# Mutating an antibody Fv against an XRE family regulator

The target is an XRE family transcriptional regulator from Haliangium ochraceum.

Target sequence: MSQRLSIRIGKAALEGRRTLGLTQEEVAERLNISVDYYGRVERGVVLPGVNTLQRMALVLRLDGNALLGL

Starting Fv, numbered sequentially along each chain: VH: QVQLQESGPGLVAPSQSLSITCTVSGFSLTSSLINWVRQPPGKGLEWLGMISSSGFTNYNSALKSRLSISKDNSKSQVFLKMNSLHTDDTARYYCARVGKLAMKYWGQGTTVTVSS VL: DIVLTQSPASLSASVGETVTITCRASGNLLKAVAWYQQKQGKSPQLLVYYTNKLADGVPSRFSGSGSGTQYSLKINSLQPDDFGSYYCQHELGRATFGGGTKLEIK

Backbone model:
């Protein structure tokens, strides 16, 4: 069974944020979204829209294929 | 004290493979992002690739087919391998750790000369 | 991939002067820009990250600015220890360095 996409994306975002030494507030600022919304994305509670996902991959230096499980 | 030290072969013949080891101390590779950067003599800095705490890798797109980055968390080592060497791969090779967003901590670099 | 064009390639200035180095990008960098100093024979050293944040121990006479596709490093009251090469870098996805600026003190 594949892991839910929202959980996969949230785990990757958490790992990226911690290795870059950023708080959730700092990531949210860089993504131009609320910290509450970013926190929900990171916990896997909400799936971000595609534009937010692209910015996350760029800002947090993530592999887009890994985010999508490909 | 965060430290990185590169160790490589010094001299390598063209068409052979390059292997460089970055040995780290004062931090864990399980919580770090490591970059590889090179600098040909008299030229600027060139980013080669990175490896994340979880082991994800990303590479310079022009060099991707020849590069491999891996690590051994228990040995505190990160490895760079480059295949099919050319003389213009002669450079000083660095590993660097991200502090906050950017490469705060650098090794001293190791010089690799690709020559017959 | 985003290309960085750094200018000038070299410059000379006197102690006490103010100099500015620029970095132009082929696409929006979302302020993800760092600046490094490299003295001859040594490893690069981080000066500035995220456009305008000074790395620890960097004197306040260094400052960064910019947004979008254009960024700058400014050095006020140039000191003899400031000579060397300067590189901009972005870290959106795959990192890229600018071509460098060699600063010579007269």
């Amino acid at each position: 069974m594949s892991q839910r996409l929202s959980i996969r994306i949230g785990k990757a975002a958490l790992e990226g944020r911690r290795t870059l030494g950023l708080t959730q507030e700092e990531v949210a600022e860089r993504l131009n979204i609320s910290v509450d919304y970013y926190g929900r994305v990171e916990r896997g509670v909400v799936l971000p829209g595609v534009n937010t996902l692209q910015r996350m991959a760029l800002v947090l230096r993530l592999d887009g294929n890994a985010l999508l499980g490909l | 004290q965060v430290q990185l030290q590169e160790s490589g072969p010094g001299l390598v013949a063209p068409s052979q493979s390059l292997s460089i080891t970055c040995t780290v101390s004062g931090f864990s590779l399980t919580s770090s992002l490591i970059n590889w950067v090179r600098q040909p003599p008299g030229k600027g800095l060139e980013w080669l690739g990175m490896i994340s705490s979880s082991g994800f890798t990303n590479y310079n797109s022009a060099l991707k087919s020849r590069l491999s980055i891996s690590k051994d968390n228990s040995k505190s080592q990160v490895f760079l391998k480059m295949n099919s060497l050319h003389t213009d791969d002669t450079a000083r090779y660095y590993c660097a750790r991200v502090g906050k967003l950017a490469m705060k901590y650098w090794g001293q670099g190791t010089t690799v000369t690709v020559s017959s | 991939d985003i290309v960085l064009t750094q200018s000038p390639a070299s410059l000379s200035a006197s102690v006490g002067e103010t100099v500015t180095i620029t970095c132009r990008a082929s696409g929006n960098l979302l302020k993800a820009v760092a600046w490094y100093q490299q003295k001859q024979g040594k490893s690069p050293q981080l000066l500035v990250y995220y456009t305008n944040k000074l790395a620890d121990g960097v004197p306040s006479r260094f400052s960064g600015s910019g947004s979008g596709t254009q960024y700058s490093l400014k050095i006020n009251s140039l000191q003899p220890d400031d000579f060397g090469s300067y590189y901009c870098q972005h870290e959106l996805g795959r990192a890229t360095f600018g071509g460098g600026t060699k600063l010579e003190i007269k």

Every structure, gain, loss and neutral effect described here is a computed estimate, not a measurement.

## VH: S to K at position 32, L to I at position 101

This mutant is predicted to be strongly deleterious, so the starting design remains the template. In CDR-H3, VH L101 rests on target L20 and L22, with a backbone hydrogen bond to L20. Isoleucine, which branches closer to the backbone, trades L20 for target R30 and R61, and the salt bridge from VL E91 to R61 disappears. VH position 32 only grazes target T19 either way.

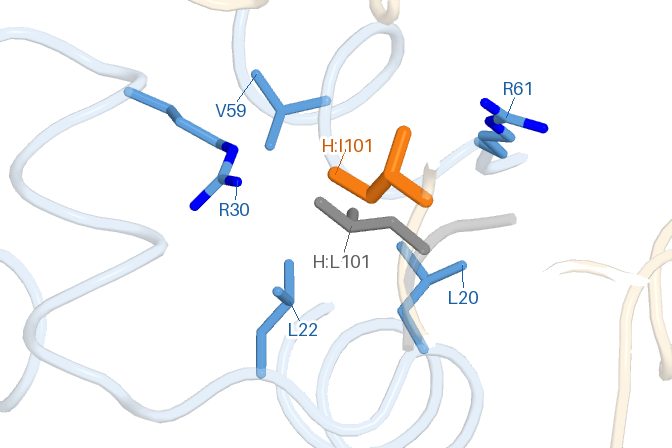
VH L to I at position 101 near target L20, L22, R30 and R61, with the old side chain gray, the new one orange and target residues blue. The close-ups each come from a single predicted structure, whose polar contacts are dashed; the description keeps to bonds found in a majority of the models.

## VL: Y to H at position 50, L to I at position 92

The pair is predicted to weaken binding and is dropped. In CDR-L2, histidine keeps tyrosine's contact with target R30 and adds a hydrogen bond to E29. In CDR-L3, however, isoleucine only brushes the target, where leucine sat against L58 and V59. Lost hydrophobic contact may outweigh the new bond.

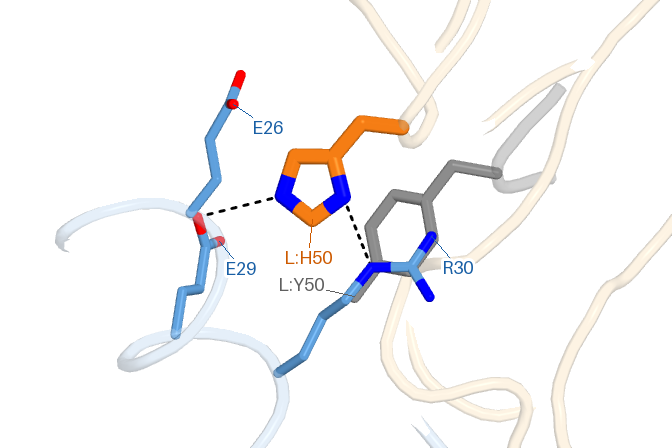
VL Y to H at position 50 beside target E26, E29 and R30.

## VH: L to R at position 33, S to R at position 54

Two arginines are predicted to be strongly deleterious and are not kept. VH L33 lightly touches target T19 and L20, and the VH S54 backbone bonds to target E15. The mutant cannot be placed reliably, so its contacts offer no explanation.

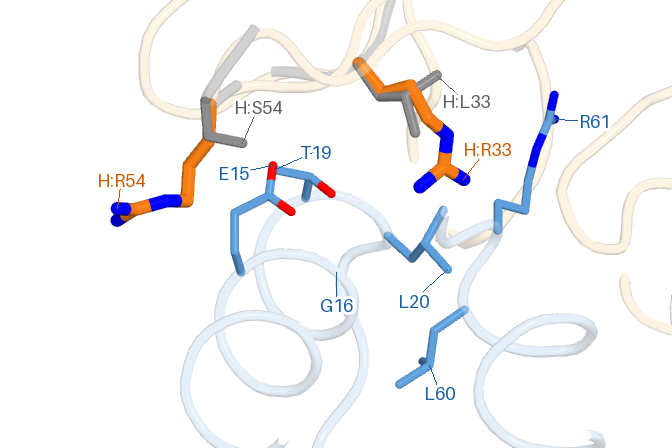
Arginines at VH 33 and 54, overlaid on the template's pose near target E15, T19, L20 and R61.

## VH: S to T at position 52; VL: A to L at position 32

These mutations are predicted to strengthen binding, and the mutant becomes the template. Neither original residue has a lasting target contact. VL L32, in CDR-L1, now reaches target R30 and V59, while VH T52 just brushes R61. Leucine plausibly fills space that alanine leaves empty, although the pair is not separated and VL L92 lets go of V59.

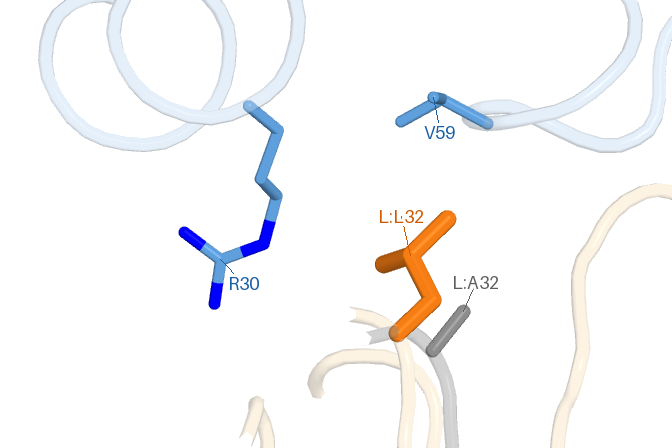
VL A to L at position 32 with target R30 and V59.

## VH: L to I at position 101; VL: Y to H at position 49

The predicted effect is deleterious, and the template stays. Here VH L101 spans target L20, L22, R30 and V59, but isoleucine holds only the first two. VL L32 loses V59 too. The framework histidine adds just a faint touch on R30, probably too little to compensate.

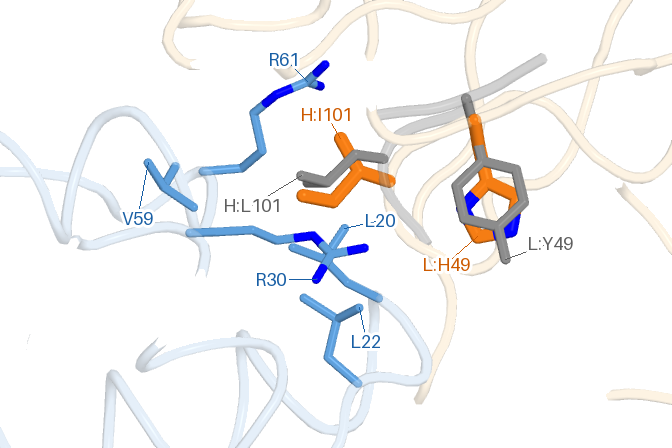
VH L to I at position 101 and VL Y to H at position 49 around target L20, L22, R30 and V59.

## VH: F to Y at position 56; VL: L to F at position 92

This combination is predicted to weaken binding sharply and is discarded. VH F56, in CDR-H2, lies against target loop residues L62 and D63, while the more polar tyrosine keeps only D63. VL F92 still meets target L58, but neighboring VL G93 loses its backbone bond to L58, perhaps displaced by the ring.

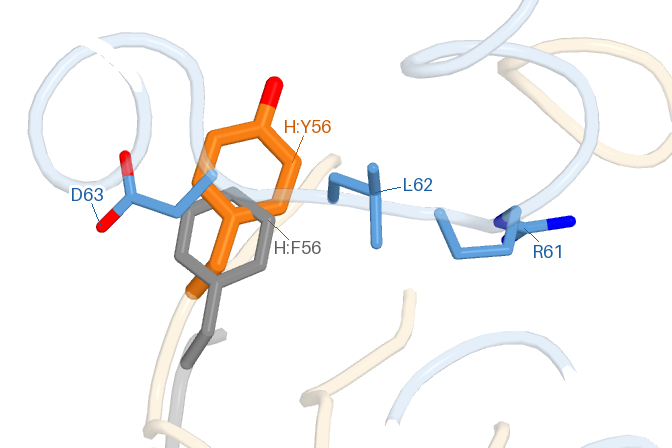
VH F to Y at position 56 beside target R61, L62 and D63.

## VH: S to F at position 32; VL: L to M at position 92

The mutant is predicted to be highly deleterious and is set aside. Its direct contacts do not explain this: VH position 32 still skims target T19, and methionine meets L58 as leucine does. Elsewhere, VH K100 loses its backbone bond to target L20, and VL L32 slips off V59.

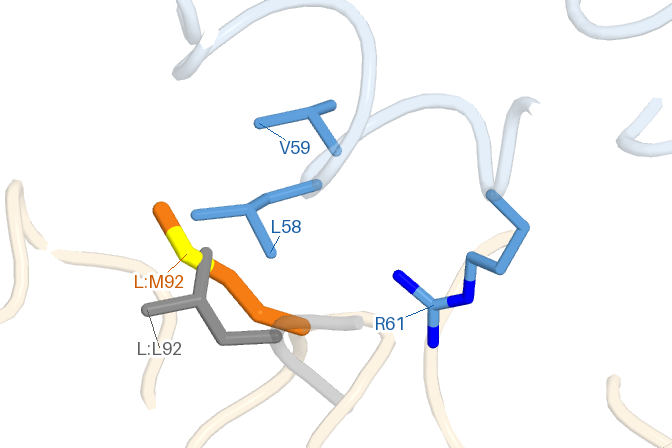
VL L to M at position 92 near target L58, V59 and R61.

## VH: K to M at position 100; VL: G to D at position 93

Together these are predicted to weaken binding greatly, and neither is kept. VH K100 lies on target L22 and forms a salt bridge with E26, which uncharged methionine cannot make. Aspartate may also restrict the VL G93 backbone that bonds to target L58. No dependable pose emerges to check either idea.

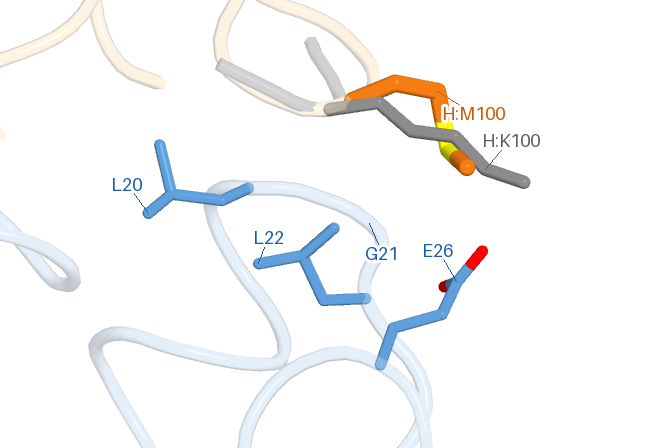
VH K to M at position 100 with target L20, G21, L22 and E26.

## VH: S to V at position 32, L to I at position 101

This pairing is predicted to be deleterious, leaving the template unchanged. Valine, like serine, scarcely reaches target T19. Isoleucine gains a backbone bond to target R61 but retains only L22 of leucine's four packing partners, suggesting that its shape fits poorly.

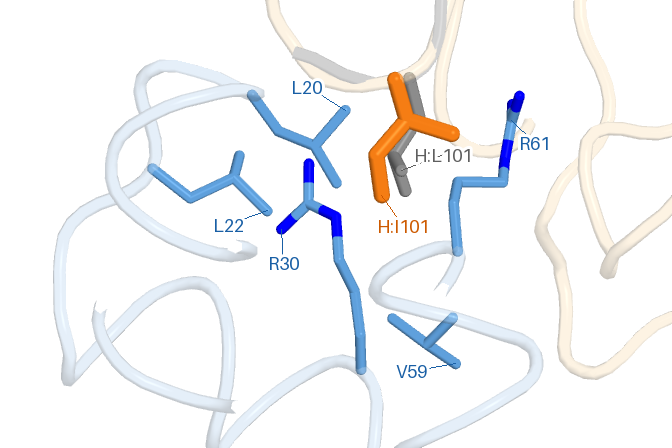
VH L to I at position 101 among target L20, L22, R30, V59 and R61.

## VH: L to Y at position 33, F to Y at position 56

The two tyrosines are predicted to be strongly deleterious and are dropped. VH L33, in CDR-H1, leans on target R61, and tyrosine adds T19, L20 and a bond to the L60 backbone. Yet VH Y56 again misses target L62, VH S53 loses its bond to T19, and VL E91 loses its backbone bond to R61. Gains at one position may come at the expense of others.

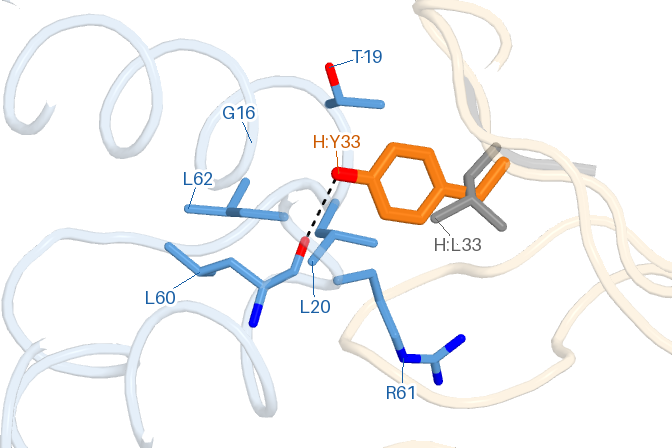
VH L to Y at position 33 near target T19, L20, L60 and R61.

## VL: E to T at position 91, G to R at position 93

These CDR-L3 mutations are predicted to weaken binding substantially and are not retained. Threonine keeps glutamate's backbone bond to target R61 but loses the packing and salt bridge. Arginine gives up glycine's backbone bond to target L58. Removing an acid and adding a base probably suits the positive R61 poorly.

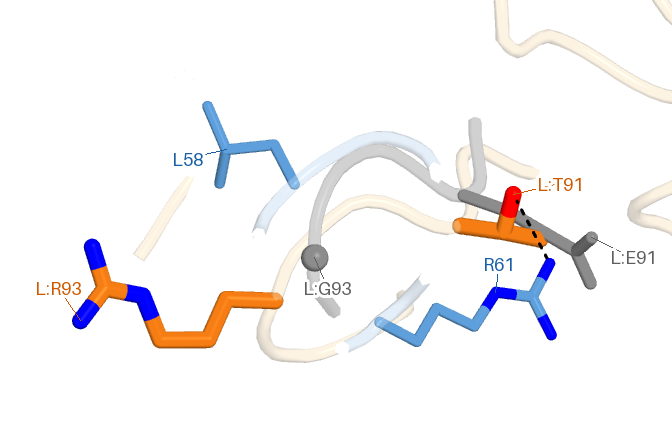
VL E to T at position 91 and G to R at position 93 beside target L58 and R61.

## VH: L to N at position 101; VL: L to V at position 29, E to D at position 91

The triple mutant is predicted to be beneficial and becomes the template. VH N101 exchanges leucine's packing for hydrogen bonds to target R30 and the V59 backbone, while VH L33 and V98 settle onto target L20. The shorter VL D91 preserves the R61 salt bridge, and VL position 29 has no stable contact either way. A small amide may satisfy polar groups while neighbors cover L20, though no mutation is isolated.

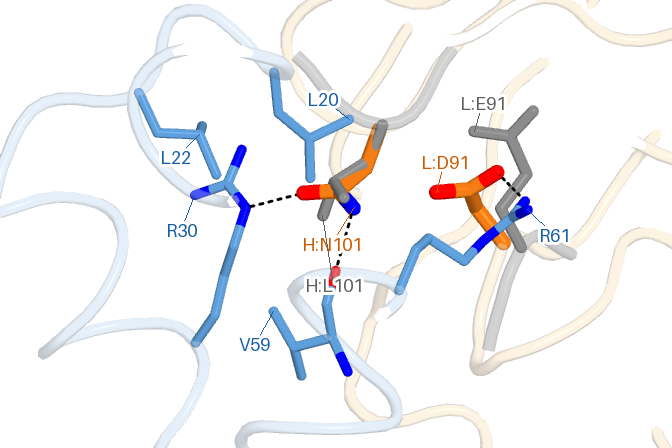
VH L to N at position 101 and VL E to D at position 91 near target L20, R30, V59 and R61.

## VH: N to L at position 101; VL: L to A at position 32, D to E at position 91

These three reversions are predicted to be strongly deleterious, so the template stands. VH L101 regains its packing but loses asparagine's hydrogen bonds. VL A32 reaches neither target R30 nor V59, and VL E91 meets R61 without a salt bridge. This supports the replaced residues as a group.

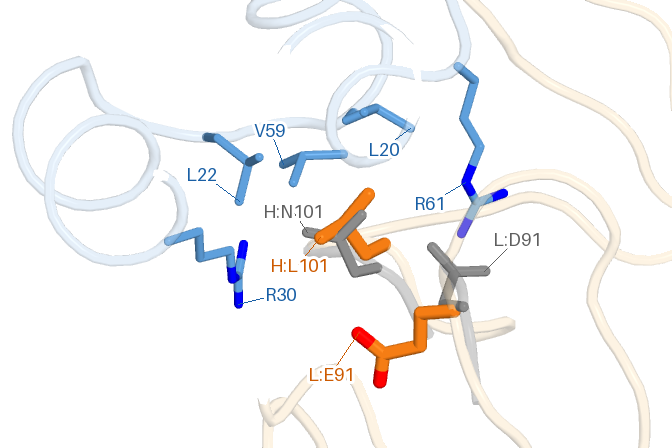
VH N to L at position 101 and VL D to E at position 91 near target L22, R30, V59 and R61.

## VH: F to L at position 56; VL: R to K at position 94

This mutant is predicted to weaken binding and is discarded. Leucine, like tyrosine, keeps target D63 but loses L62, hinting that phenylalanine's flat, nonpolar ring fits best. VL position 94 only grazes target R61 with either basic residue.

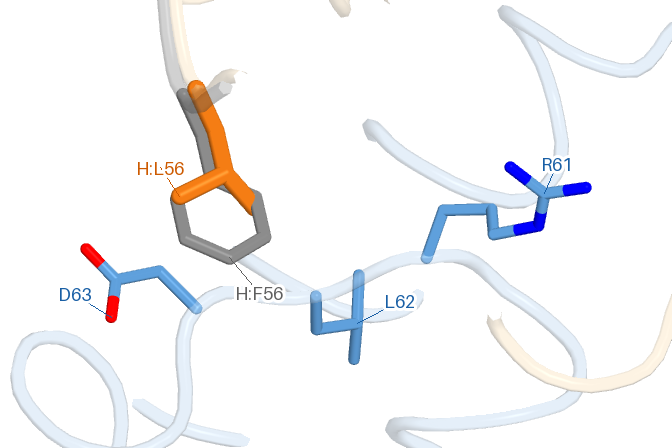
VH F to L at position 56 beside target R61, L62 and D63.

## VH: N to Y at position 101; VL: Y to D at position 50, A to D at position 95

The predicted effect is strongly deleterious, and the template stays. VL D50 swaps packing on target E29 and R30 for a salt bridge to R30, and VL D95 turns a light touch on R61 into another. But VH Y101 loses asparagine's bonds and finds no lasting contact, while VH L33 and V98 leave target L20. The new charge pairs apparently cannot compensate.

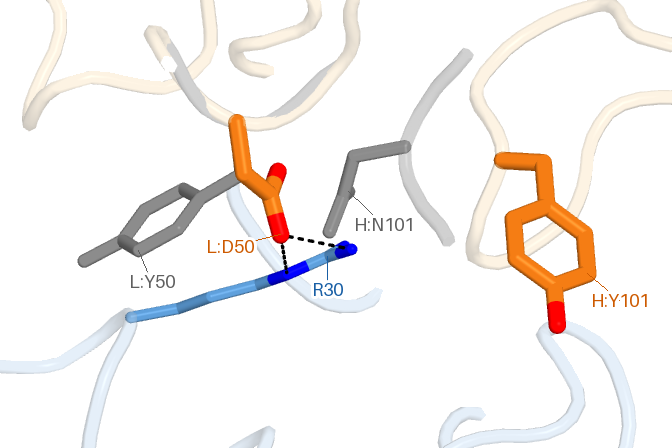
VH N to Y at position 101 and VL Y to D at position 50 near target R30, with the template overlaid on the mutant's pose.

## VH: S to F at position 53; VL: L to I at position 92, R to P at position 94

These mutations are predicted to be deleterious and are not kept. Phenylalanine replaces serine's hydrogen bond to target T19 with packing on E15 and T19. VL I92 loosens from target L58, and VL G93 loses its backbone bond there. Proline, which brushes R61 as arginine does, may constrain that loop.

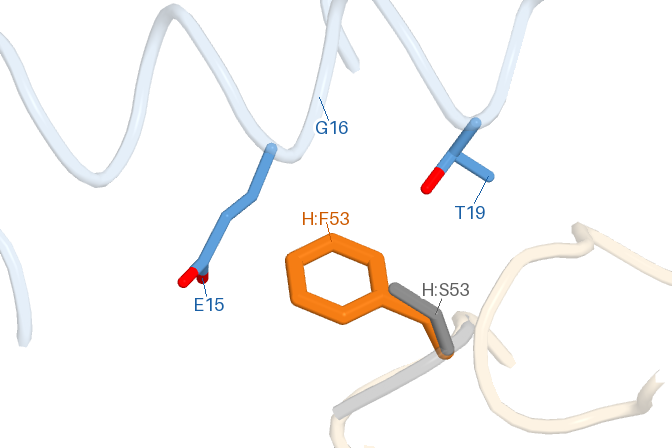
VH S to F at position 53 beside target E15, G16 and T19.

## VL: Y to S at position 50, D to N at position 91

The pair is predicted to weaken binding and is dropped. Serine offers a backbone bond to target R30 in place of the ring's packing on E29 and R30. Asparagine touches and hydrogen bonds to target R61 but cannot form a salt bridge. Either the ring or the charge could be what is missed.

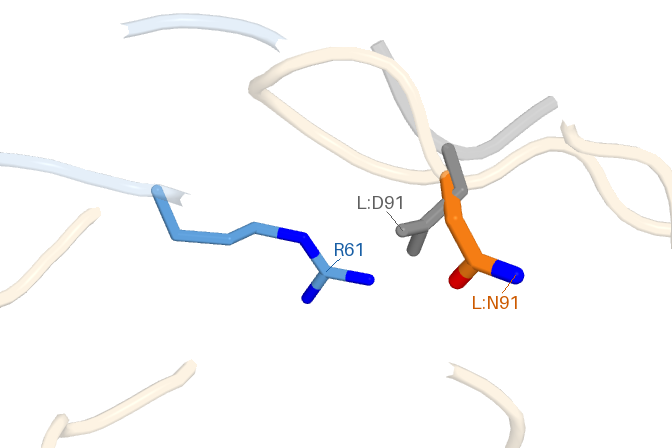
VL D to N at position 91 with target R61.

## VH: S to T at position 54, G to I at position 99

This mutant is predicted to strengthen binding and becomes the template. Direct contacts explain little, since VH positions 54 and 99 still only skim target E15 and L20, respectively. Next door, VH S53 gains packing on T19 and VH K100 a backbone bond to R30. The branched side chains may steady their loops.

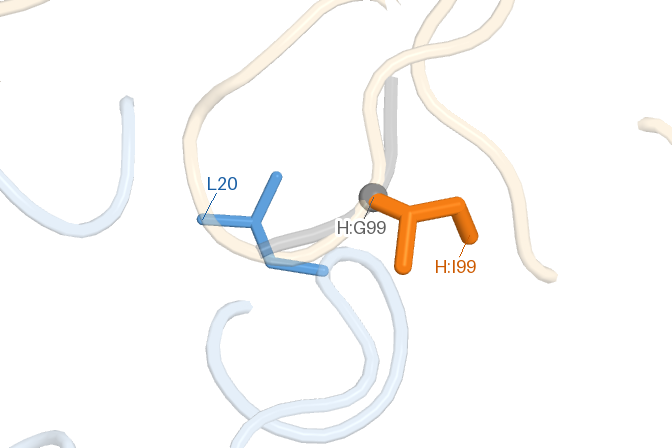
VH G to I at position 99 beside target L20.

## What the predictions favor

That last mutant is the best overall, predicted to bind far more strongly than the start, with a confidently modelled interface. It carries VH T52, T54, I99 and N101, and VL V29, L32 and D91.

Final sequence: VH: QVQLQESGPGLVAPSQSLSITCTVSGFSLTSSLINWVRQPPGKGLEWLGMITSTGFTNYNSALKSRLSISKDNSKSQVFLKMNSLHTDDTARYYCARVIKNAMKYWGQGTTVTVSS VL: DIVLTQSPASLSASVGETVTITCRASGNVLKLVAWYQQKQGKSPQLLVYYTNKLADGVPSRFSGSGSGTQYSLKINSLQPDDFGSYYCQHDLGRATFGGGTKLEIK

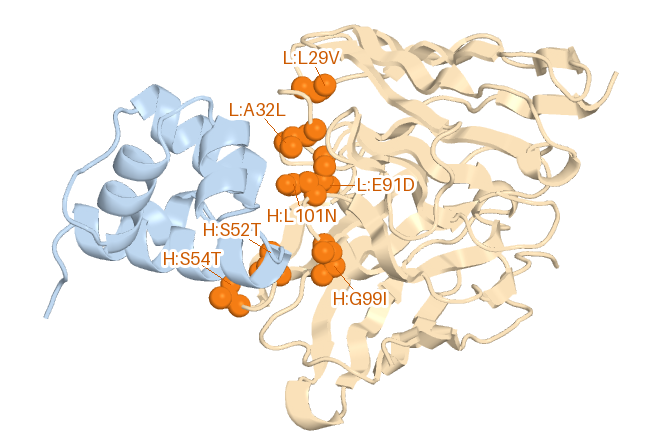
The final complex, with the target pale blue, the binder pale orange and side chains that differ from the start as orange spheres.

The predictions favor opposite charges at two places: lysine at VH 100 for target E26, and an acid at VL 91 for R61. Around target R30, they favor asparagine at VH 101, leucine at VL 32 and tyrosine at VL 50, combining hydrogen bonds with packing.

Nonpolar side chains carry much of the rest: VH L33 and V98 on target L20, VH F56 on L62, VL L30 on R55, and VL L92 on L58. Small residues supply further bonds, VH S53 to target E15 and T19, and VL G93 to L58 and R61.

Because every mutant combines mutations, individual preferences remain inferences. The predictions argue against isoleucine or tyrosine at VH 101, larger residues at VH 32 and 33, and replacing VH F56, VL L92 or VL G93. They also disfavor removing either salt bridge, or adding new ones at the cost of packing on target L20.